Mutating an antibody Fv against a Paenibacillus NTF2 family protein

This site, on a nuclear transport factor 2 (NTF2) family protein from Paenibacillus, poses a mixed chemical problem. A loop of serine, glycine and asparagine offers little bulk to grip, and its polar groups need new partners once water is displaced. Beside it lie nonpolar side chains and a few acids. The structures described here are computed, and every shift in binding is likewise a prediction, with no measurement behind it.

Target sequence: MVDVQLFLRRYNEVWNEPDAERRRRRIAELWTEEGAHYMETNAFVGHVAIEDRIRSTYERYVGTGEYIFEIDSSFNYHHDAVRLRWFMVPQSGGNVVAAGTVFILLDQYGRIQTDYQFSDAI

Starting Fv: VH: EVQLVESGGGLVQPGGSLRLSCATSGFTFSKSWMSWVRQAPGKGLVWIGEVKPDGGKTNYTPSLKDQFTISRDNAKNTLYLQMNSLRAEDTAVYYCTRNDIGNRKPGGNLFDYWGQGTLVTVSS VL: DIQMTQSPSSLSASVGDRVTITCRASQDIFKALNWYQQKPGKAPKLLIYYASSLESGVPSRFSGSGSGTDFTFTISSLQPEDIATYYCQQGLSRNTTFGQGTKLEIK

Co-folded model of the target and the binder:
């Protein structure tokens, strides 16, 4: 059985990881080799593309010291699918600046086959 | 009921200084981010800056940061704006504003309550 | 800084008309876009936050949409009391910025 809470913690951590080598290693642990990360307007397939996507997002929002990504403590999980809410939060405090949903399809080993990121709060 | 009441506006000569106050009530002031926003006659809204709930950090519009200082007194539930080296272009209505402290309402830096404003006129 | 550009700068419409105002951000702001109404001689009032969420007590004829860089504010059926200047504002950065405003008049 997949430890979904541990999975979600690791998923959240990768978006906030400052070290490039550790980030790359965590992505390889989280996504299958042919894993796909979908945004509303873009698709990122395979570890290299996913690394580039996560790195650029980190550099733009987290590495500046301005924001951090958080996930909601509540989530839904059944049939190897996870639905969670994410927040982009100012590191200095205050209201969340962005929120949305991620829908994740896991393989039999608990790795991401596909995840779909949506920008809207649900 | 949330209330924000600005005071301290008036006529001041160029190069002068003025300190505005904003008295607040009806919410937990010490847990709210507070901002100042100004509006020159016939012009749009310009954010001046903000102060963190505990008073430990302020942020300003870059062009204004050497001229204006925002502070707060949580014991008195009062927000302040110190304005120095005033010029004619600083003539405006100055608004005290609150950023929402509720259930992490998305929208980031937003202003859910506004005072009535206080007019500052910089004229020789 | 994130620049916010409103269009049009002013407009006139008749009671009952559908009114549309647009706001464009100079970079992706997700949905961190808020709309304010300022009636003549009054302080601004928050109408819409996070692009499309209505603030409590705001009439349902007001709506907002958009994400990323392009946002729309709509009054479905203009009323006489809607005479105001409308402002968009990006809430993404600590250094928040407003659009220049759209003055709405009734014919």
């Amino acid at each position: 059985m997949v430890d979904v809470q541990l999975f979600l913690r690791r998923y959240n951590e990768v978006w906030n990881e400052p070290d490039a080598e550790r980030r790359r290693r965590r992505i390889a642990e989280l996504w299958t080799e042919e894993g796909a990360h979908y945004m509303e307007t873009n698709a990122f397939v395979g570890h290299v593309a996913i690394e580039d996507r996560i790195r650029s997002t980190y550099e733009r929002y987290v590495g500046t010291g301005e924001y951090i990504f958080e996930i909601d403590s509540s989530f839904n999980y059944h049939h190897d699918a996870v639905r969670l809410r994410w927040f982009m939060v100012p590191q200095s405090g205050g209201n969340v600046v962005a929120a949305g949903t991620v829908f994740i399809l896991l393989d039999q080993y608990g790795r991401i086959q596909t995840d779909y990121q949506f920008s809207d709060a649900i | 009921e949330v209330q924000l009441v600005e005071s301290g506006g008036g006529l001041v000569q160029p190069g002068g200084s003025l300190r505005l106050s904003c008295a607040t009530s009806g919410f937990t002031f010490s847990k709210s981010w507070m901002s100042w926003v100004r509006q020159a006659p016939g012009k749009g809204l310009v954010w001046i800056g903000e102060v963190k709930p505990d008073g430990g950090k302020t942020n300003y519009t870059p062009s204004l940061k050497d001229q204006f200082t925002i502070s707060r007194d949580n014991a008195k539930n009062t927000l302040y704006l110190q304005m120095n080296s005033l010029r004619a272009e600083d003539t405006a209505v100055y608004y005290c504003t609150r950023n929402d402290i509720g259930n992490r309402k998305p929208g980031g830096n937003l202003f859910d309550y506004w005072g009535q404003g206080t007019l500052v006129t910089v004229s020789s | 800084d994130i620049q916010m550009t409103q269009s049009p700068s002013s407009l006139s419409a008749s009671v009952g008309d559908r009114v549309t105002i647009t706001c464009r951000a100079s970079q992706d702001i997700f949905k961190a876009l808020n709309w304010y109404q300022q009636k003549p001689g009054k302080a601004p009032k928050l109408l819409i936050y996070y692009a499309s969420s209505l603030e409590s007590g705001v009439p349902s004829r007001f709506s907002g949409s958009g994400s990323g860089t392009d946002f729309t504010f709509t009054i479905s059926s203009l009323q006489p009391e809607d005479i105001a200047t409308y402002y968009c504002q990006q809430g993404l950065s600590r250094n928040t910025t407003f659009g220049q405003g759209t003055k709405l008049e009734i014919k």

Antibody residues carry H: or L: for the heavy or light chain, and target residues have no prefix. Numbering runs sequentially along each chain.

In the starting model, H:W33 lies against S92, G93 and G94, while CDR-H3 hydrogen bonds to N95 and V96 and forms a salt bridge from H:R104 to E70. The light chain covers the more hydrophobic surface, with L:F30 against Y61, M88 and A98, L:Y50 against A98, and L:L92 against V97.

1. H:L110K, in CDR-H3, outperforms the starting design in silico. Leucine and lysine both only graze N95, but nearby the H:K105 backbone gains a hydrogen bond to N95, and H:P106 settles against A98 and A99. The benefit is probably indirect, through the way the loop sits. This becomes the best design so far.

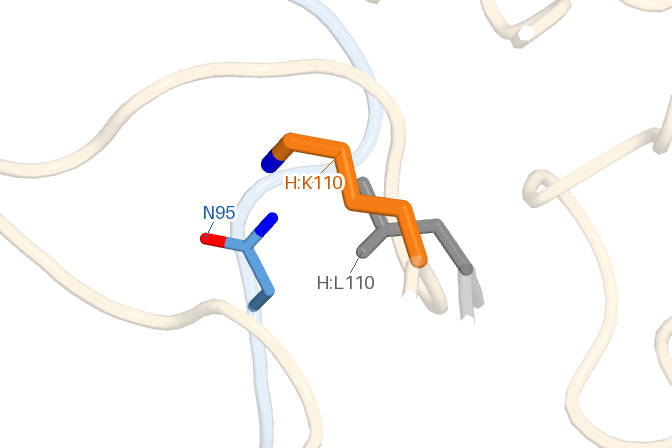
H:L110K beside target N95, with the old side chain gray, the new one orange and target residues blue, as in all the close-ups. In every panel, a dashed line is a polar contact in that particular model; the text follows the consensus of the predictions, so the two can differ.

2. With L:R94P, in CDR-L3, predicted binding is much weaker than for the best design so far. Arginine hydrogen bonds to the G93 backbone, whereas proline has no donor and makes no lasting contact. A salt bridge appears between L:D28 and R60 but evidently does not compensate, and arginine stays.

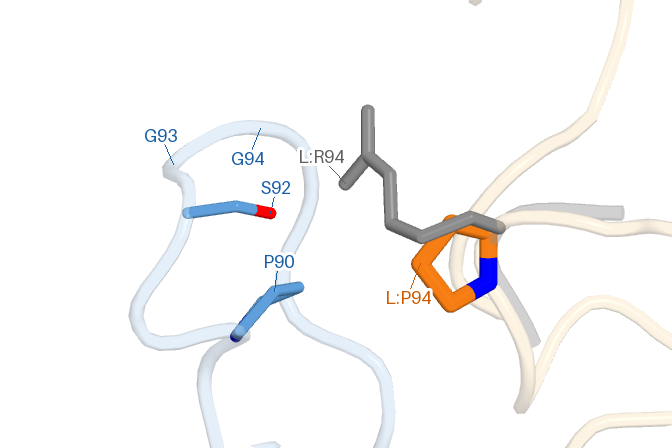
L:R94P with target P90, S92, G93 and G94.

3. The pair H:D100Y/L:G91N, in CDR-H3 and CDR-L3, underperforms badly in silico. Beforehand, the H:D100 backbone hydrogen bonds to N95 and L:G91 just reaches V97. The mutant cannot be placed reliably on the target. Added bulk may disturb either loop, but neither mutation can be blamed alone, and both are dropped.

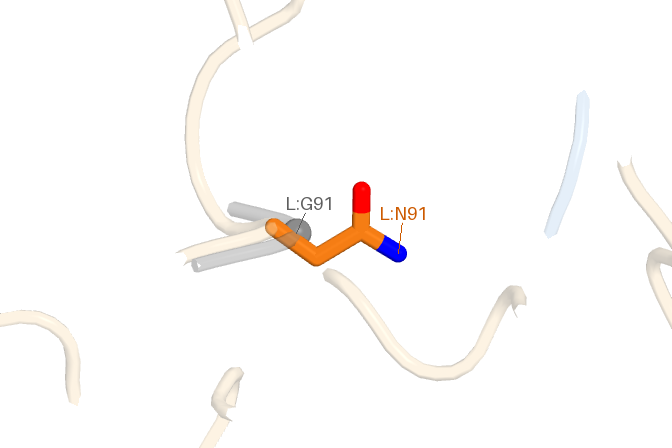
L:G91N laid onto the earlier design's pose, with no target residue near enough to draw.

4. H:I101G leaves predicted binding about the same. This CDR-H3 position only brushes N95 with or without a side chain, suggesting that the isoleucine contributes little. L:R94 picks up a hydrogen bond to S92 with no clear net benefit, and the mutation is not kept.

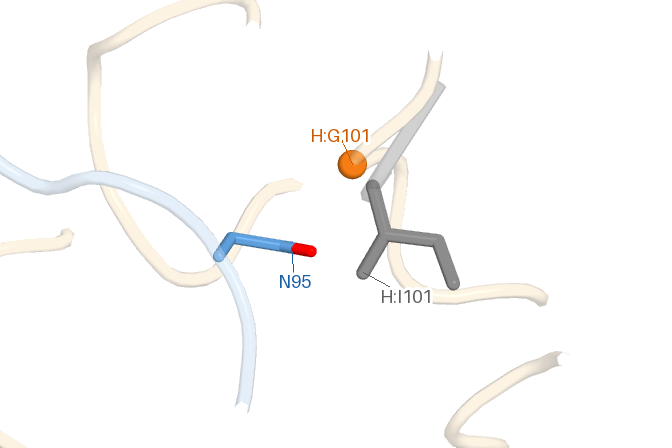
H:I101G next to target N95.

5. L:K31R, in CDR-L1, performs on a par with the best design so far in silico. Lysine makes glancing contact with S119, and arginine does the same with D120 and A121, forming no salt bridge. The two long cations seem interchangeable here, and lysine remains.

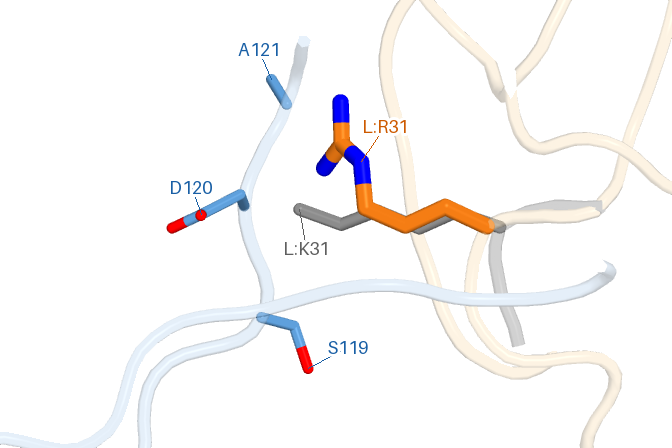
L:K31R with target S119, D120 and A121.

6. H:G102R makes predicted binding far weaker. This CDR-H3 glycine has no persistent target contact, and the mutant has no dependable binding geometry, so contacts do not explain the loss. The loop may need the small size or backbone freedom of glycine, which is retained.

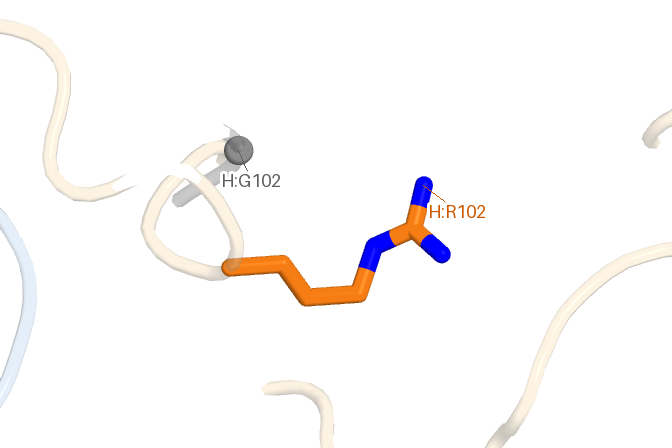
H:G102R superimposed on the earlier design's pose, with no target residue within drawing range.

7. The L:R94V design underperforms by a wide margin in silico and is discarded. Valine cannot supply arginine's hydrogen bond to the G93 backbone, and the modelled complex becomes uncertain. Since proline also fares poorly, the likely common cause is the loss of a long donor side chain.

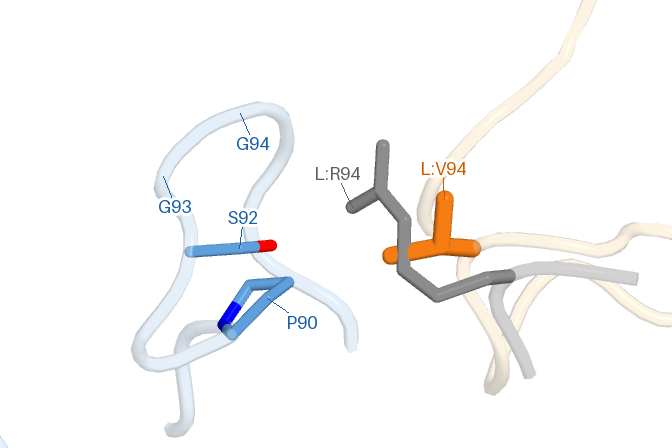
L:R94V near target P90, S92, G93 and G94.

8. For H:G107S/L:S53G, in CDR-H3 and CDR-L2, predicted binding is stronger. H:S107 preserves the main-chain hydrogen bond with V96 and adds a bond to N95, a natural partner for a small hydroxyl. L:S53 skims A121 and I122, and its replacement skims only I122. Elsewhere, H:K52 gains a hydrogen bond to the S92 backbone, and H:D100 rests on G94 and bonds to the N95 backbone. The H:K105 bond to N95 and an L:Y50 contact with D120 disappear. The new serine is a plausible contributor, but neither mutation is tested alone. Both join H:L110K in the best design so far.

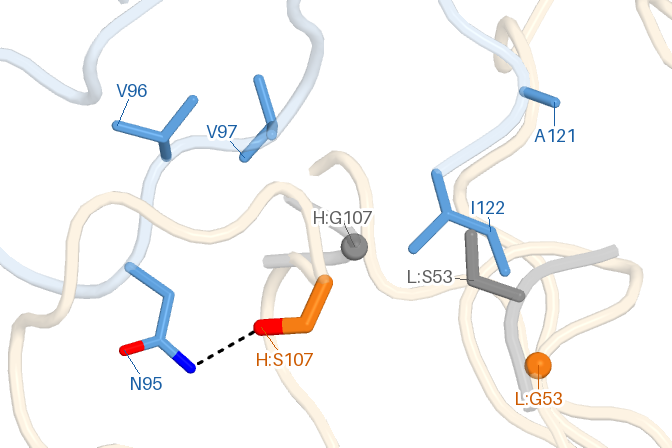
H:G107S/L:S53G with target N95, V96, V97, A121 and I122.

9. H:W33Q/H:R104H, in CDR-H1 and CDR-H3, gives much weaker predicted binding and is set aside. Tryptophan offers a broad, flat face to S92, G93 and G94, while arginine pairs with E70 and leans on F87 and V96. No trustworthy arrangement emerges for the mutant. Glutamine lacks the ring, and histidine is shorter than arginine and mostly neutral, so either change or both could be responsible.

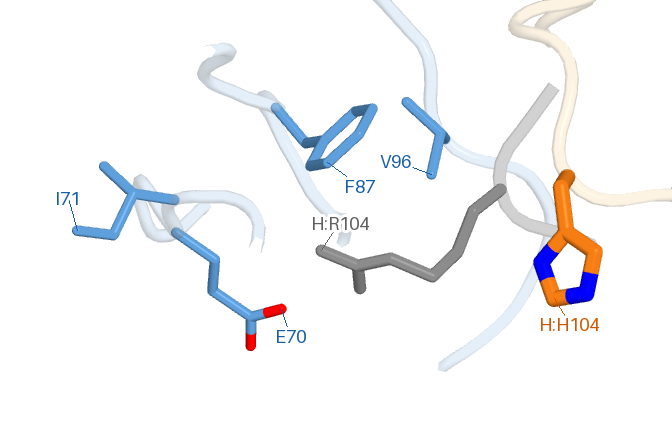
H:R104H with target E70, I71, F87 and V96.

10. L:K31V heavily underperforms the best design so far in silico. By now the lysine lies against A121, and with valine the Fv's position on the target is unresolved. Given that arginine is tolerated in design 5, this position probably needs length, positive charge near D120, or both. Lysine stays.

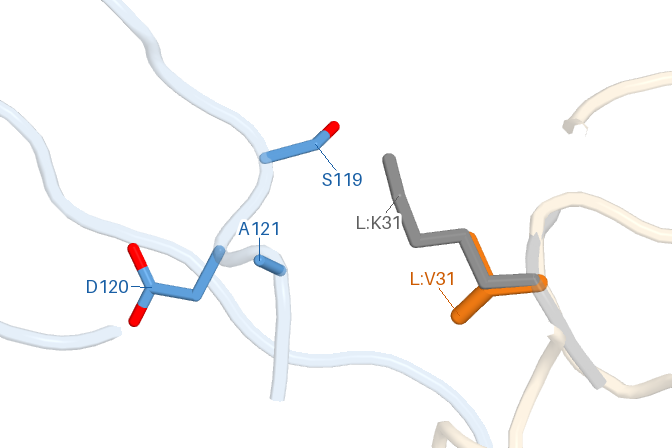
L:K31V laid onto the earlier design's pose, beside target S119, D120 and A121.

11. Predicted binding is stronger with H:I101T. The isoleucine backbone at this stage hydrogen bonds to N95, while threonine only grazes that residue, so these contacts do not account for the gain. As glycine makes no difference in design 4, a small polar side chain may suit the loop in a way that simply removing bulk does not. The mutation is carried forward.

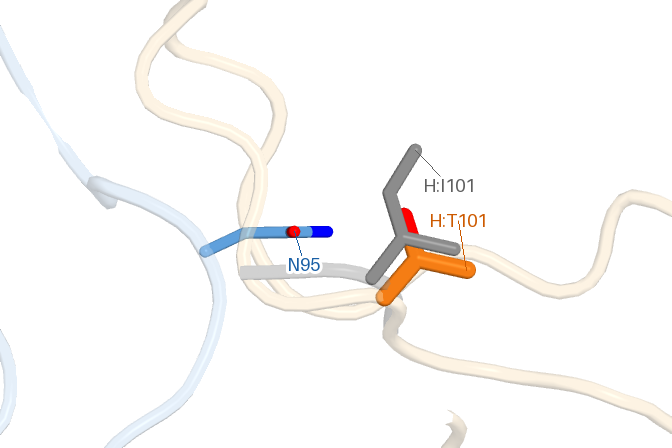
H:I101T alongside target N95.

12. The framework mutation L:Y49K leads to far weaker predicted binding. Tyrosine sits against I122, which lysine scarcely reaches. L:Y50 also loses contact with A98, although H:P106 gains one there. An aromatic ring is presumably a better neighbor for isoleucine than a flexible cation, and tyrosine is retained.

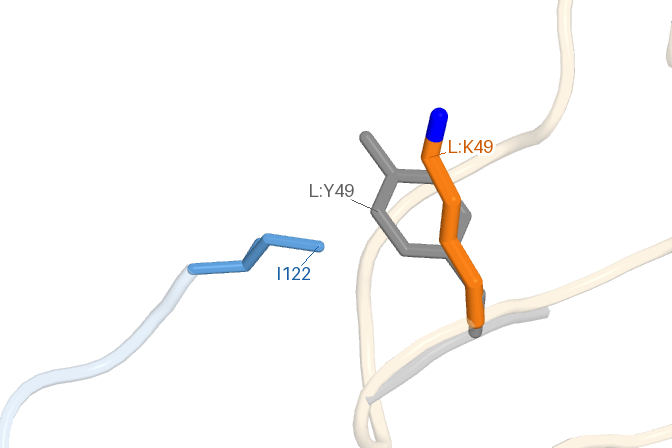
L:Y49K beside target I122.

13. H:P53T, in CDR-H2, makes no appreciable difference to predicted binding. Neither residue engages the target consistently, which fits a position that tolerates this exchange. The best design so far keeps its proline.

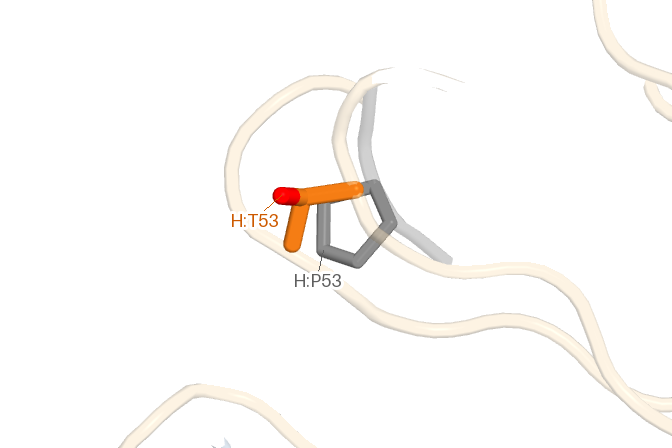
H:P53T, with no target residue close enough to show.

14. With H:P106T, in CDR-H3, the design underperforms sharply in silico. Proline rests on A99, whereas threonine makes only marginal contact with V96 and I122. H:N103 loses its main-chain hydrogen bond with V96, and a regained bond from L:R94 to the G93 backbone does not make up the difference. The proline ring probably helps shape the loop as well as touching the target, and it stays.

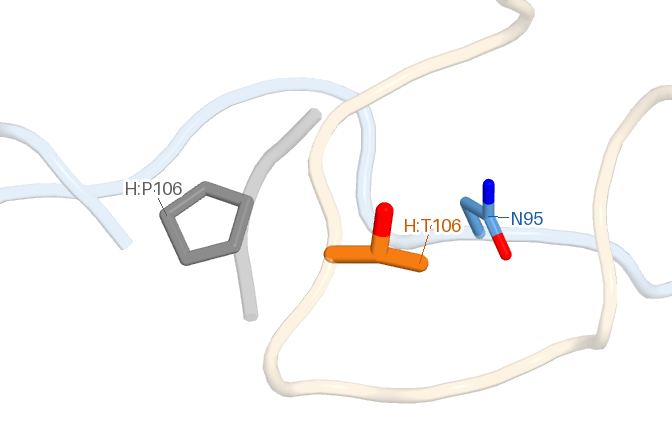
H:P106T near target N95, with the old binder laid onto the new pose.

The best design overall is design 11, which carries H:I101T/H:G107S/H:L110K/L:S53G. Its predicted binding is far stronger than that of the starting Fv, though confidence in the modelled interface is only moderate.

Final Fv: VH: EVQLVESGGGLVQPGGSLRLSCATSGFTFSKSWMSWVRQAPGKGLVWIGEVKPDGGKTNYTPSLKDQFTISRDNAKNTLYLQMNSLRAEDTAVYYCTRNDTGNRKPSGNKFDYWGQGTLVTVSS VL: DIQMTQSPSSLSASVGDRVTITCRASQDIFKALNWYQQKPGKAPKLLIYYASGLESGVPSRFSGSGSGTDFTFTISSLQPEDIATYYCQQGLSRNTTFGQGTKLEIK

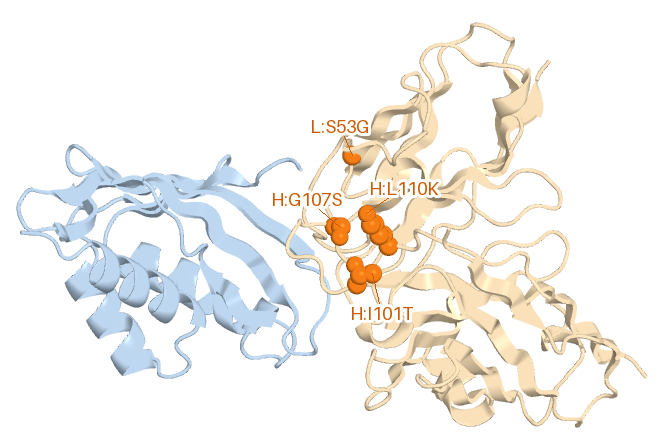
The whole final complex, with the target pale blue, the binder pale orange and side chains that differ from the start as orange spheres.

The predictions favor a binder that meets N95 and V96 with hydrogen bonds, many from the CDR-H3 backbone. In the final model these come from H:D100, H:G102, H:N103, H:S107 and H:G108. The favored loop keeps glycine at H:102 and proline at H:106, and has threonine at H:101 and lysine at H:110 in place of aliphatic side chains. Serine at H:107 is supported only together with glycine at L:53.

Around that loop, the models favor aromatic faces on the flat or nonpolar patches: H:W33 on S92 to G94, L:F30 on Y61, M88 and A98, and L:Y49 and L:Y50 on I122, with the aliphatic L:L92 covering V97. Long cations reach E70 from H:104 and the S92 backbone from H:52. Arginine at L:94 and lysine or arginine at L:31 are also preferred, although neither position is among the final model's main contacts. The changes to avoid, on these predictions, are valine or proline at L:94, valine at L:31, lysine at L:49, bulk at H:102, loss of the H:106 proline, and the pairs H:D100Y/L:G91N and H:W33Q/H:R104H.